# Designing a minibinder against SpoVG

The target is the bacterial protein SpoVG, a putative septation protein. The site of interest spans several of its β-strands, the neighbouring loops and part of a helix.

Target sequence: MLPITEVRIHLLPISKTNLRAYASITISGCFVVHGLRVLQGEHGLFVGMPRRKRESTPSQDIAHPINTETRQQIESMVIDAFTEAMAQRPMQPVEHDRNPPGHED

The binder is a 93-residue miniprotein with four strands and two helices.

Starting binder sequence: SNYENEIAFALNMKDGVSEKDLEKLRKEVEKQIKSKKDVDFIMNAVVKALKEMKRLGEEGYDNMYVFFDSKRKEVEIYGSDDDSGEYFEYKEQ

Predicted starting complex, target first:
């Protein structure tokens, strides 16, 4: 069990991919892991761990839990924070539209 | 939390980033942010992040996501790859 003291969510604009947000977790108020991802899967949201791109090898997580309990804790806390952020978000226009005319209603 | 004070922007980087791309981004930032000082701060952070990506040899990201916190006056920037979810992180305040 990690003493996670803060979860920050960065909501993406409306996206055509399954990526919904970036997240960070702060452990014991003094250590931050960035680059967690909130992803829309076929059976609901899940959380990807930060990964490093390698051109010649498969990508690998650079930080990850090593047991199921910790993975579930991180995922639960990040998804809860994401859900709260979505409930509080102001509506943001798509960045490629100038002030959207009529909002497509 | 700070979600209500955060504004997000996106920049496609698949084919590189031209001056036209930066001008388009600036106009989108100006639609949502009235302070010229804040617009300049955001755009300067974007340019610095692109320079740092180049210096580190980390230029292959598909997108840049720019998060501005209007209360803290902070910019967080993520270079992101659609396939791997790898990231480059830059912060300016």

Every structure and outcome here comes from comparing computer predictions, not from measurement. Each mutant is built on the best design so far, called the current lead, and is judged against it.

## The N-terminal loop and the binder's sheet

After Y3L, F9R and K31Y, the binder is predicted to hold the target more loosely than the starting design does. Binder Tyr3, in the N-terminal loop, rests against target Ile9 and Ala85. Binder Phe9, in the first strand, only grazes target Glu95, and Lys31, in the binder's first helix, has no lasting partner. The mutant cannot be placed reliably on the target, so its contacts are unknown. Losing the tyrosine is the likeliest cause, although the three replacements cannot be separated.

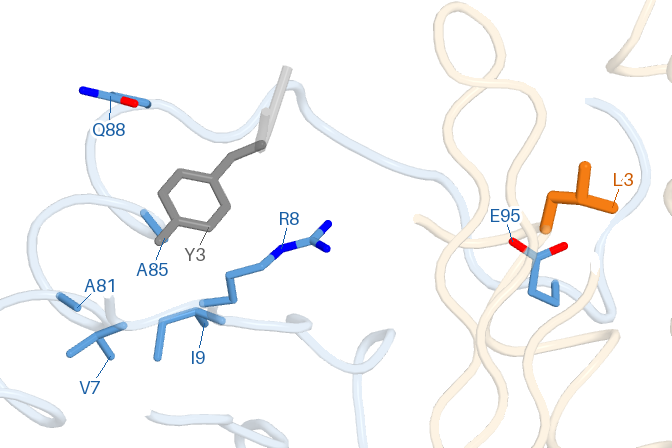
Y3L is laid onto the earlier design's pose near target Ile9, Ala85 and Gln88, with the old side chain gray, the new one orange and target residues blue. In every panel, a dashed line is a polar contact in that particular model; the discussion ignores those that don't recur across predictions.

The binder is changed by E89F, and what follows is a large enhancement in predicted binding. Glu89, in the binder's fourth strand, makes no consistent contact, whereas Phe89 lies against target His34. An aromatic ring plausibly offers the histidine a broad, flat surface that a flexible carboxylate lacks. Elsewhere, binder Tyr65 gains contact with target Pro13 and binder Glu74 forms a salt bridge with target Arg8, while binder Asp81 loses its bridge to target Lys53. This mutant becomes the current lead.

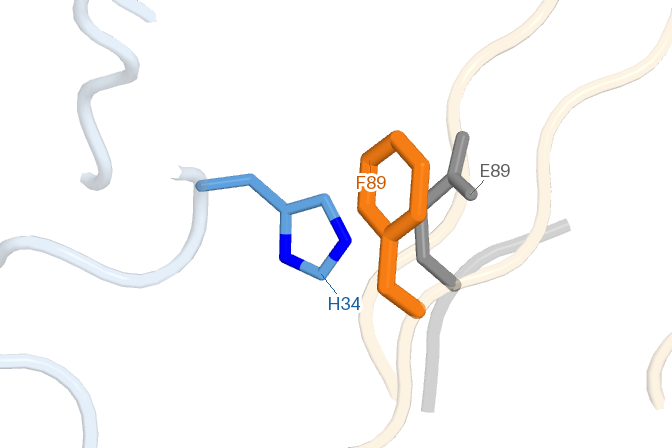
E89F is shown beside target His34.

As for F67H, this mutant is predicted to bind far more loosely than the current lead. Phe67, in the binder's second strand, presses against target His10 and Leu11, but with histidine there no dependable complex emerges. Histidine keeps a ring yet is smaller and more polar, which suggests that this patch needs a hydrophobic partner as well as a flat one.

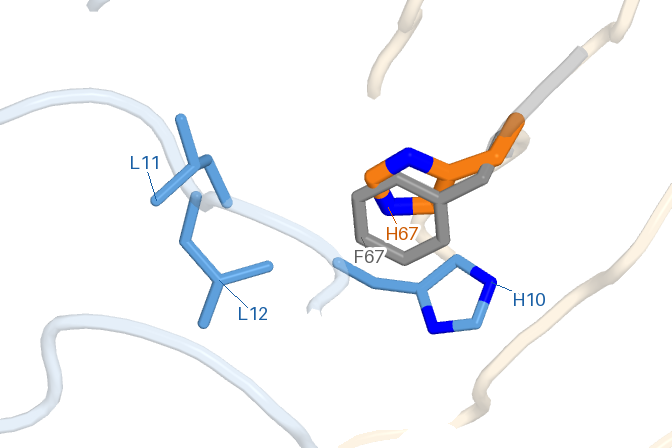
F67H is shown with target His10, Leu11 and Leu12.

Y3I seems to diminish predicted affinity sharply. In the current lead, binder Tyr3 touches target Ile9, Glu84 and Ala85 and makes a backbone hydrogen bond with target Gln88. The isoleucine mutant has no well-defined position on the target. Because this replacement comes alone, it shows that position 3 matters. A shorter, β-branched side chain probably cannot span the target's strand and helix as tyrosine does, and the earlier leucine would also lack that reach.

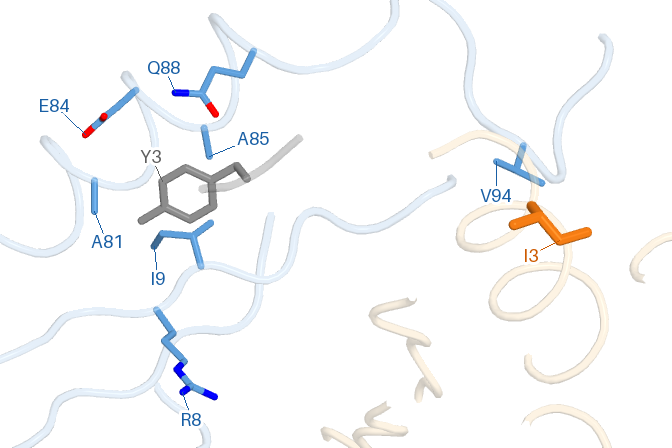
Y3I is laid onto the earlier design's pose near target Ile9, Glu84, Ala85 and Gln88.

According to the prediction, N12A, K54E and F89E together make the binder far worse at holding the target. Neither Asn12, in the binder's first strand, nor Lys54, in its second helix, has a steady partner, but F89E removes the ring that meets target His34. The mutant's placement is too uncertain to read. Undoing a helpful replacement is the obvious suspect, though the other two may contribute.

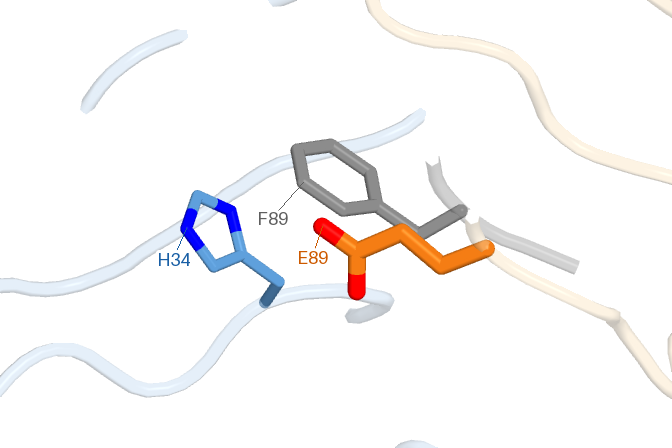
F89E is shown next to target His34.

## The central strands

If F67N and E76N were made, binding would probably be severely compromised. Binder Phe67 covers target His10 and Leu11, while Glu76, in the binder's third strand, forms a salt bridge with target Arg8 and a hydrogen bond with His10. No reliable arrangement is found for the mutant. Asparagine supplies neither a large nonpolar face nor a negative charge, so both losses could matter, but the share due to E76N is unknown.

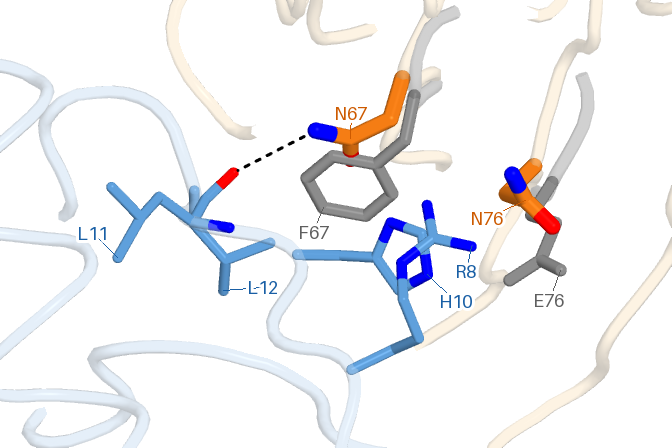
F67N and E76N are shown with target Arg8, His10, Leu11 and Leu12.

After Y65V, the binder is expected to hold the target far more loosely than the current lead does. Tyr65, in the binder's second strand, lies across Leu12 and Pro13 of a target loop. With valine, the prediction no longer settles on a complex. Valine generally suits β-strands, so the trouble is more likely its short reach toward that nonpolar surface than its backbone preference.

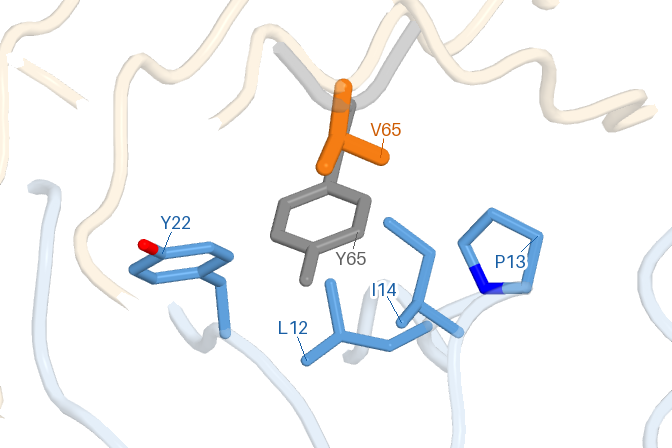
Y65V is shown among target Leu12, Pro13, Ile14 and Tyr22.

## The outer strands and nearby loops

The binder is changed by G85N and F89E, and the computed result is a large impairment of binding. Gly85, in a binder loop, only brushes target Arg37 and Arg51, whereas Asn85 makes a backbone hydrogen bond with Arg37. Binder Glu89 still touches target His34, but the binder shifts. Its Tyr65 leaves target Pro13, its Phe67 trades target Leu11 for Tyr22, and its Asp81 regains the salt bridge to target Lys53. The new polar contacts apparently cannot make up for the lost ring and altered packing, though either replacement could drive the shift.

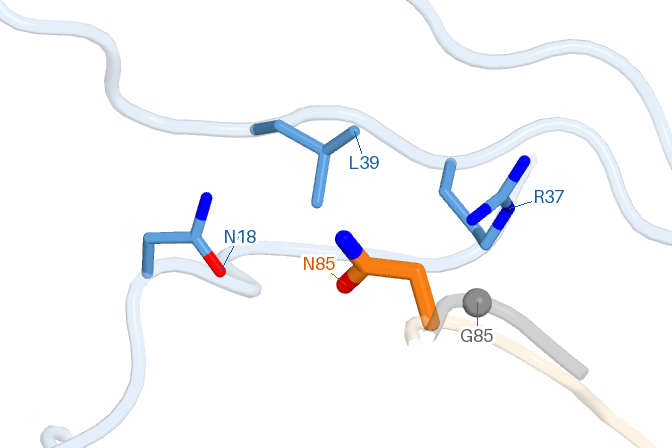
G85N is shown with target Asn18, Arg37 and Leu39.

In the case of A8W, the binder is predicted to bind the target far more loosely. Ala8, in the binder's first strand, sits against target Pro13, and the tryptophan mutant yields no trustworthy bound structure. A methyl group may be about all that fits here, so that a bulky indole pushes the surfaces apart.

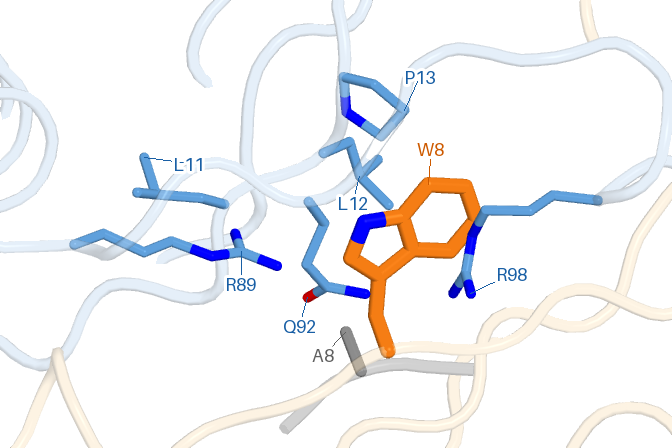
A8W is shown near target Leu11, Leu12 and Pro13.

N12D with E86S seems to enhance predicted affinity. Binder Asn12 has no regular partner, but Asp12 forms a salt bridge with target Lys16. In the loop before the binder's fourth strand, Glu86 touches target Arg52, Lys53 and Ser59 and hydrogen-bonds to Ser59. Ser86 stays against Arg52 and Lys53 and bonds to the Lys53 backbone instead, while binder Tyr78 loses contact with target His10. The new charge pair, the short hydroxyl side chain or both may explain the gain. Both replacements join E89F in the current lead.

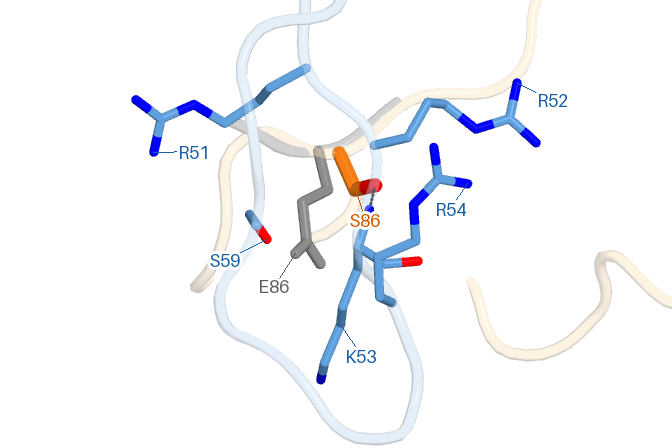
E86S is shown beside target Arg52, Lys53 and Ser59.

According to the prediction, F67Q, G85F and S86D make the binder much worse at holding the target. In the current lead, binder Phe67 meets target His10, binder Gly85 skims target Arg37 and Arg51, and binder Ser86 bonds to the backbone of target Lys53. The mutant has no credible docked position. A polar residue at 67 fits the earlier losses there, but added bulk at 85 or the carboxylate at 86 could also disturb the loop.

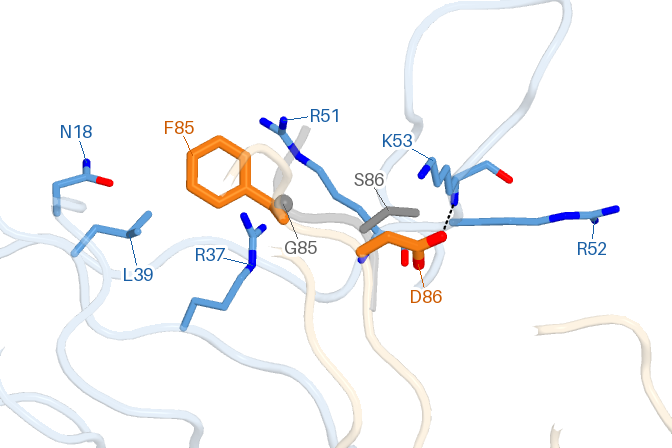
S86D and G85F are shown with target Arg37, Arg51, Arg52 and Lys53.

## The rim of the interface

If V39I and E92M were made, binding would probably be about unchanged. Position 39, in the binder's second helix, and position 92, in its fourth strand, make no persistent target contact before or after replacement, which fits the outcome. Binder Lys14 no longer sits near the like charge of target Lys16, with no evident benefit. The current lead stays as it is.

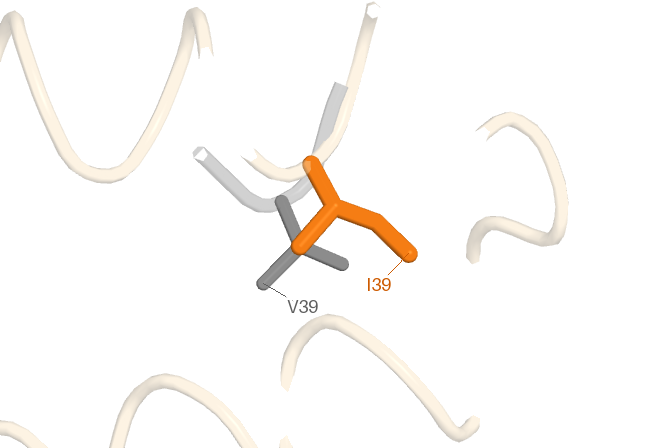
V39I is shown with no target residue close enough to draw.

After D15K and D82E, the binder is predicted to hold the target about as tightly as the current lead does. Both positions lie in binder loops. Residue 15 has no stable contact in either form, and residue 82 touches target Thr17 with either acid. Binder Tyr78 regains target His10, while target Lys16 loses both its salt bridge to binder Asp12 and its closeness to binder Lys14. These changes may cancel, or each may matter little. Neither replacement is kept.

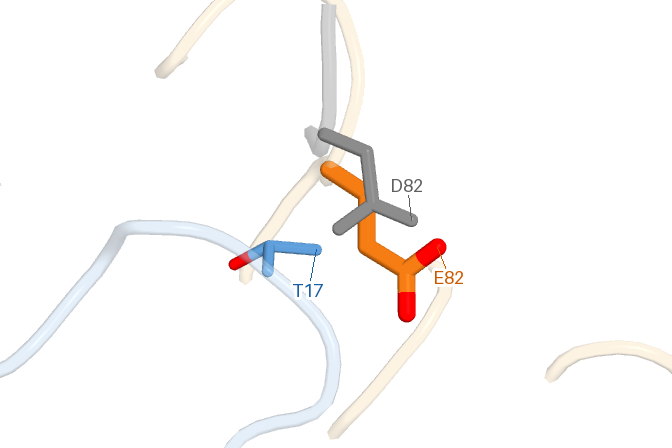
D82E is shown beside target Thr17.

## Around target Tyr22 and His10

The binder is changed by Y78L, and a large impairment of modelled binding follows. Tyr78, in the binder's third strand, leans on target Tyr22. Leu78 does too, but the binder moves. Its Asp12 loses target Lys16 and its Asp82 loses target Thr17. Binder Tyr65 now reaches target Tyr22, and backbone hydrogen bonds link binder Glu6 to target Arg89 and binder Gly60 to target Lys53. The tyrosine at 78 probably helps set the alignment of the two surfaces, which leucine fails to preserve despite touching the same partner.

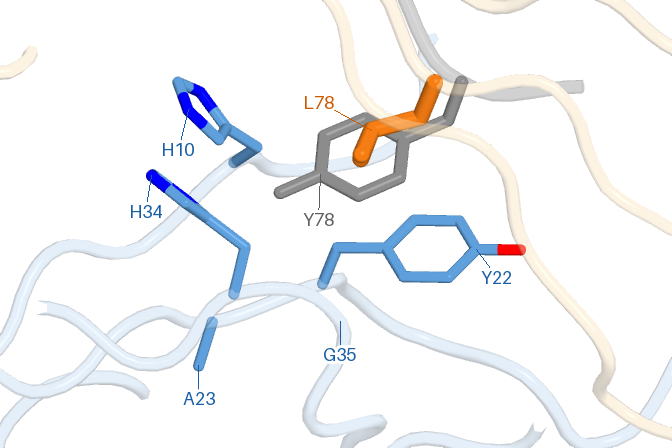
Y78L is shown with target His10, Tyr22, His34 and Gly35.

As for E6T, R72T and G85D, this mutant is predicted to bind far more loosely. Glu6, in the binder's first strand, both lies against target His10 and hydrogen-bonds to it. In the binder's loops, Arg72 sits near the like charge of target Arg8, and Gly85 lightly touches target Arg37 and Arg51. The mutant's contacts cannot be assigned with confidence. Threonine may be too short to engage His10, and the loop may need glycine's flexibility, but no single cause is isolated. Any relief of charge repulsion is evidently outweighed.

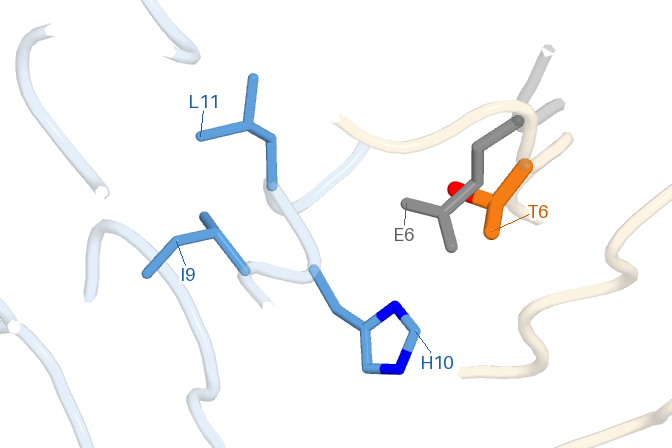
E6T is shown with target Ile9, His10 and Leu11.

Together, S80D, F89Y and E92M seem to enhance predicted affinity. Ser80, in the binder's third strand, hydrogen-bonds to target Tyr22, and Asp80 keeps that bond while also packing against the residue. Binder Tyr89 meets target His34 as phenylalanine does, and binder position 92 still has no steady partner. Binder Arg72 gains a salt bridge with target Glu6 and contact with target Arg8, and binder Glu76 settles against target His10. The bridge from binder Asp12 to target Lys16 is lost. A carboxylate is a good acceptor for a tyrosine hydroxyl, so S80D is a plausible contributor, but the credit cannot be divided. All three replacements are kept.

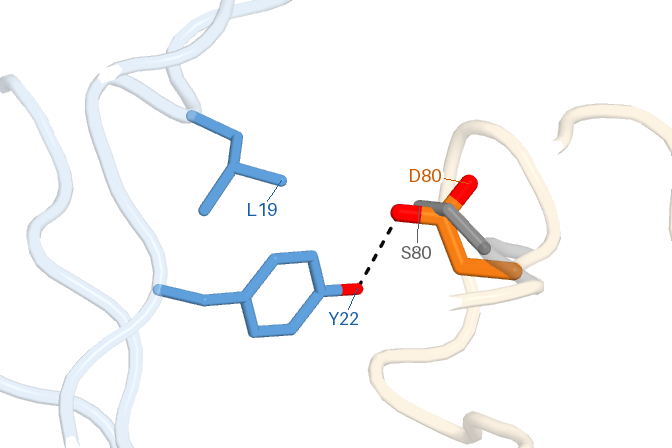
S80D is shown with target Leu19 and Tyr22.

## The interface as a whole

The best design carries N12D, S80D, E86S, E89Y and E92M relative to the start. It is predicted to bind far better than the starting design, and its interface is modelled with confidence.

Final binder sequence: SNYENEIAFALDMKDGVSEKDLEKLRKEVEKQIKSKKDVDFIMNAVVKALKEMKRLGEEGYDNMYVFFDSKRKEVEIYGDDDDSGSYFYYKMQ

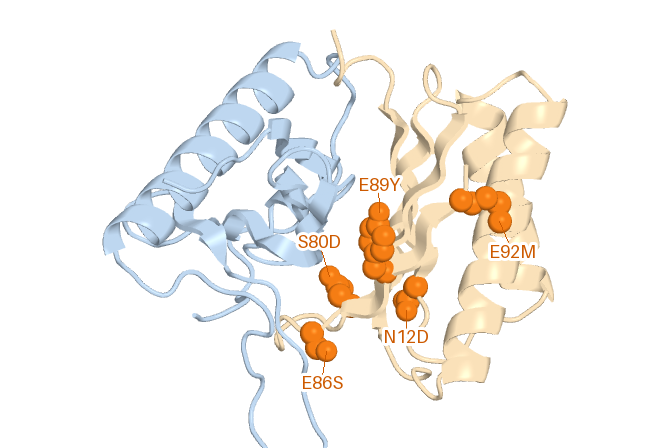
The final complex is shown with the target pale blue, the binder pale orange and the side chains that differ from the start as orange spheres.

The predictions favor a binder that spreads aromatic side chains across this site. Binder Tyr3 spans target Ile9 and Ala85, binder Tyr65 and Phe67 cover the target stretch from His10 to Ile14, and binder Tyr78 meets target Tyr22. Phenylalanine or tyrosine at binder position 89 suits target His34, and adding a ring there is the only gain traced to a single replacement.

Around these rings, the favored design places polar partners, though none is tested alone. Binder Glu6 and Glu76 engage target His10, binder Glu74 and Glu76 pair with target Arg8, binder Asp80 bonds to target Tyr22, and binder Ser86 reaches the backbone of target Lys53.

On the binder, the predictions argue against smaller aliphatic residues at 3, 65 and 78, polar residues at 67, and glutamate at 89. They favor alanine over a bulky ring at position 8 and, more tentatively, keeping Gly85, whose replacements appear only in combinations that fare much worse.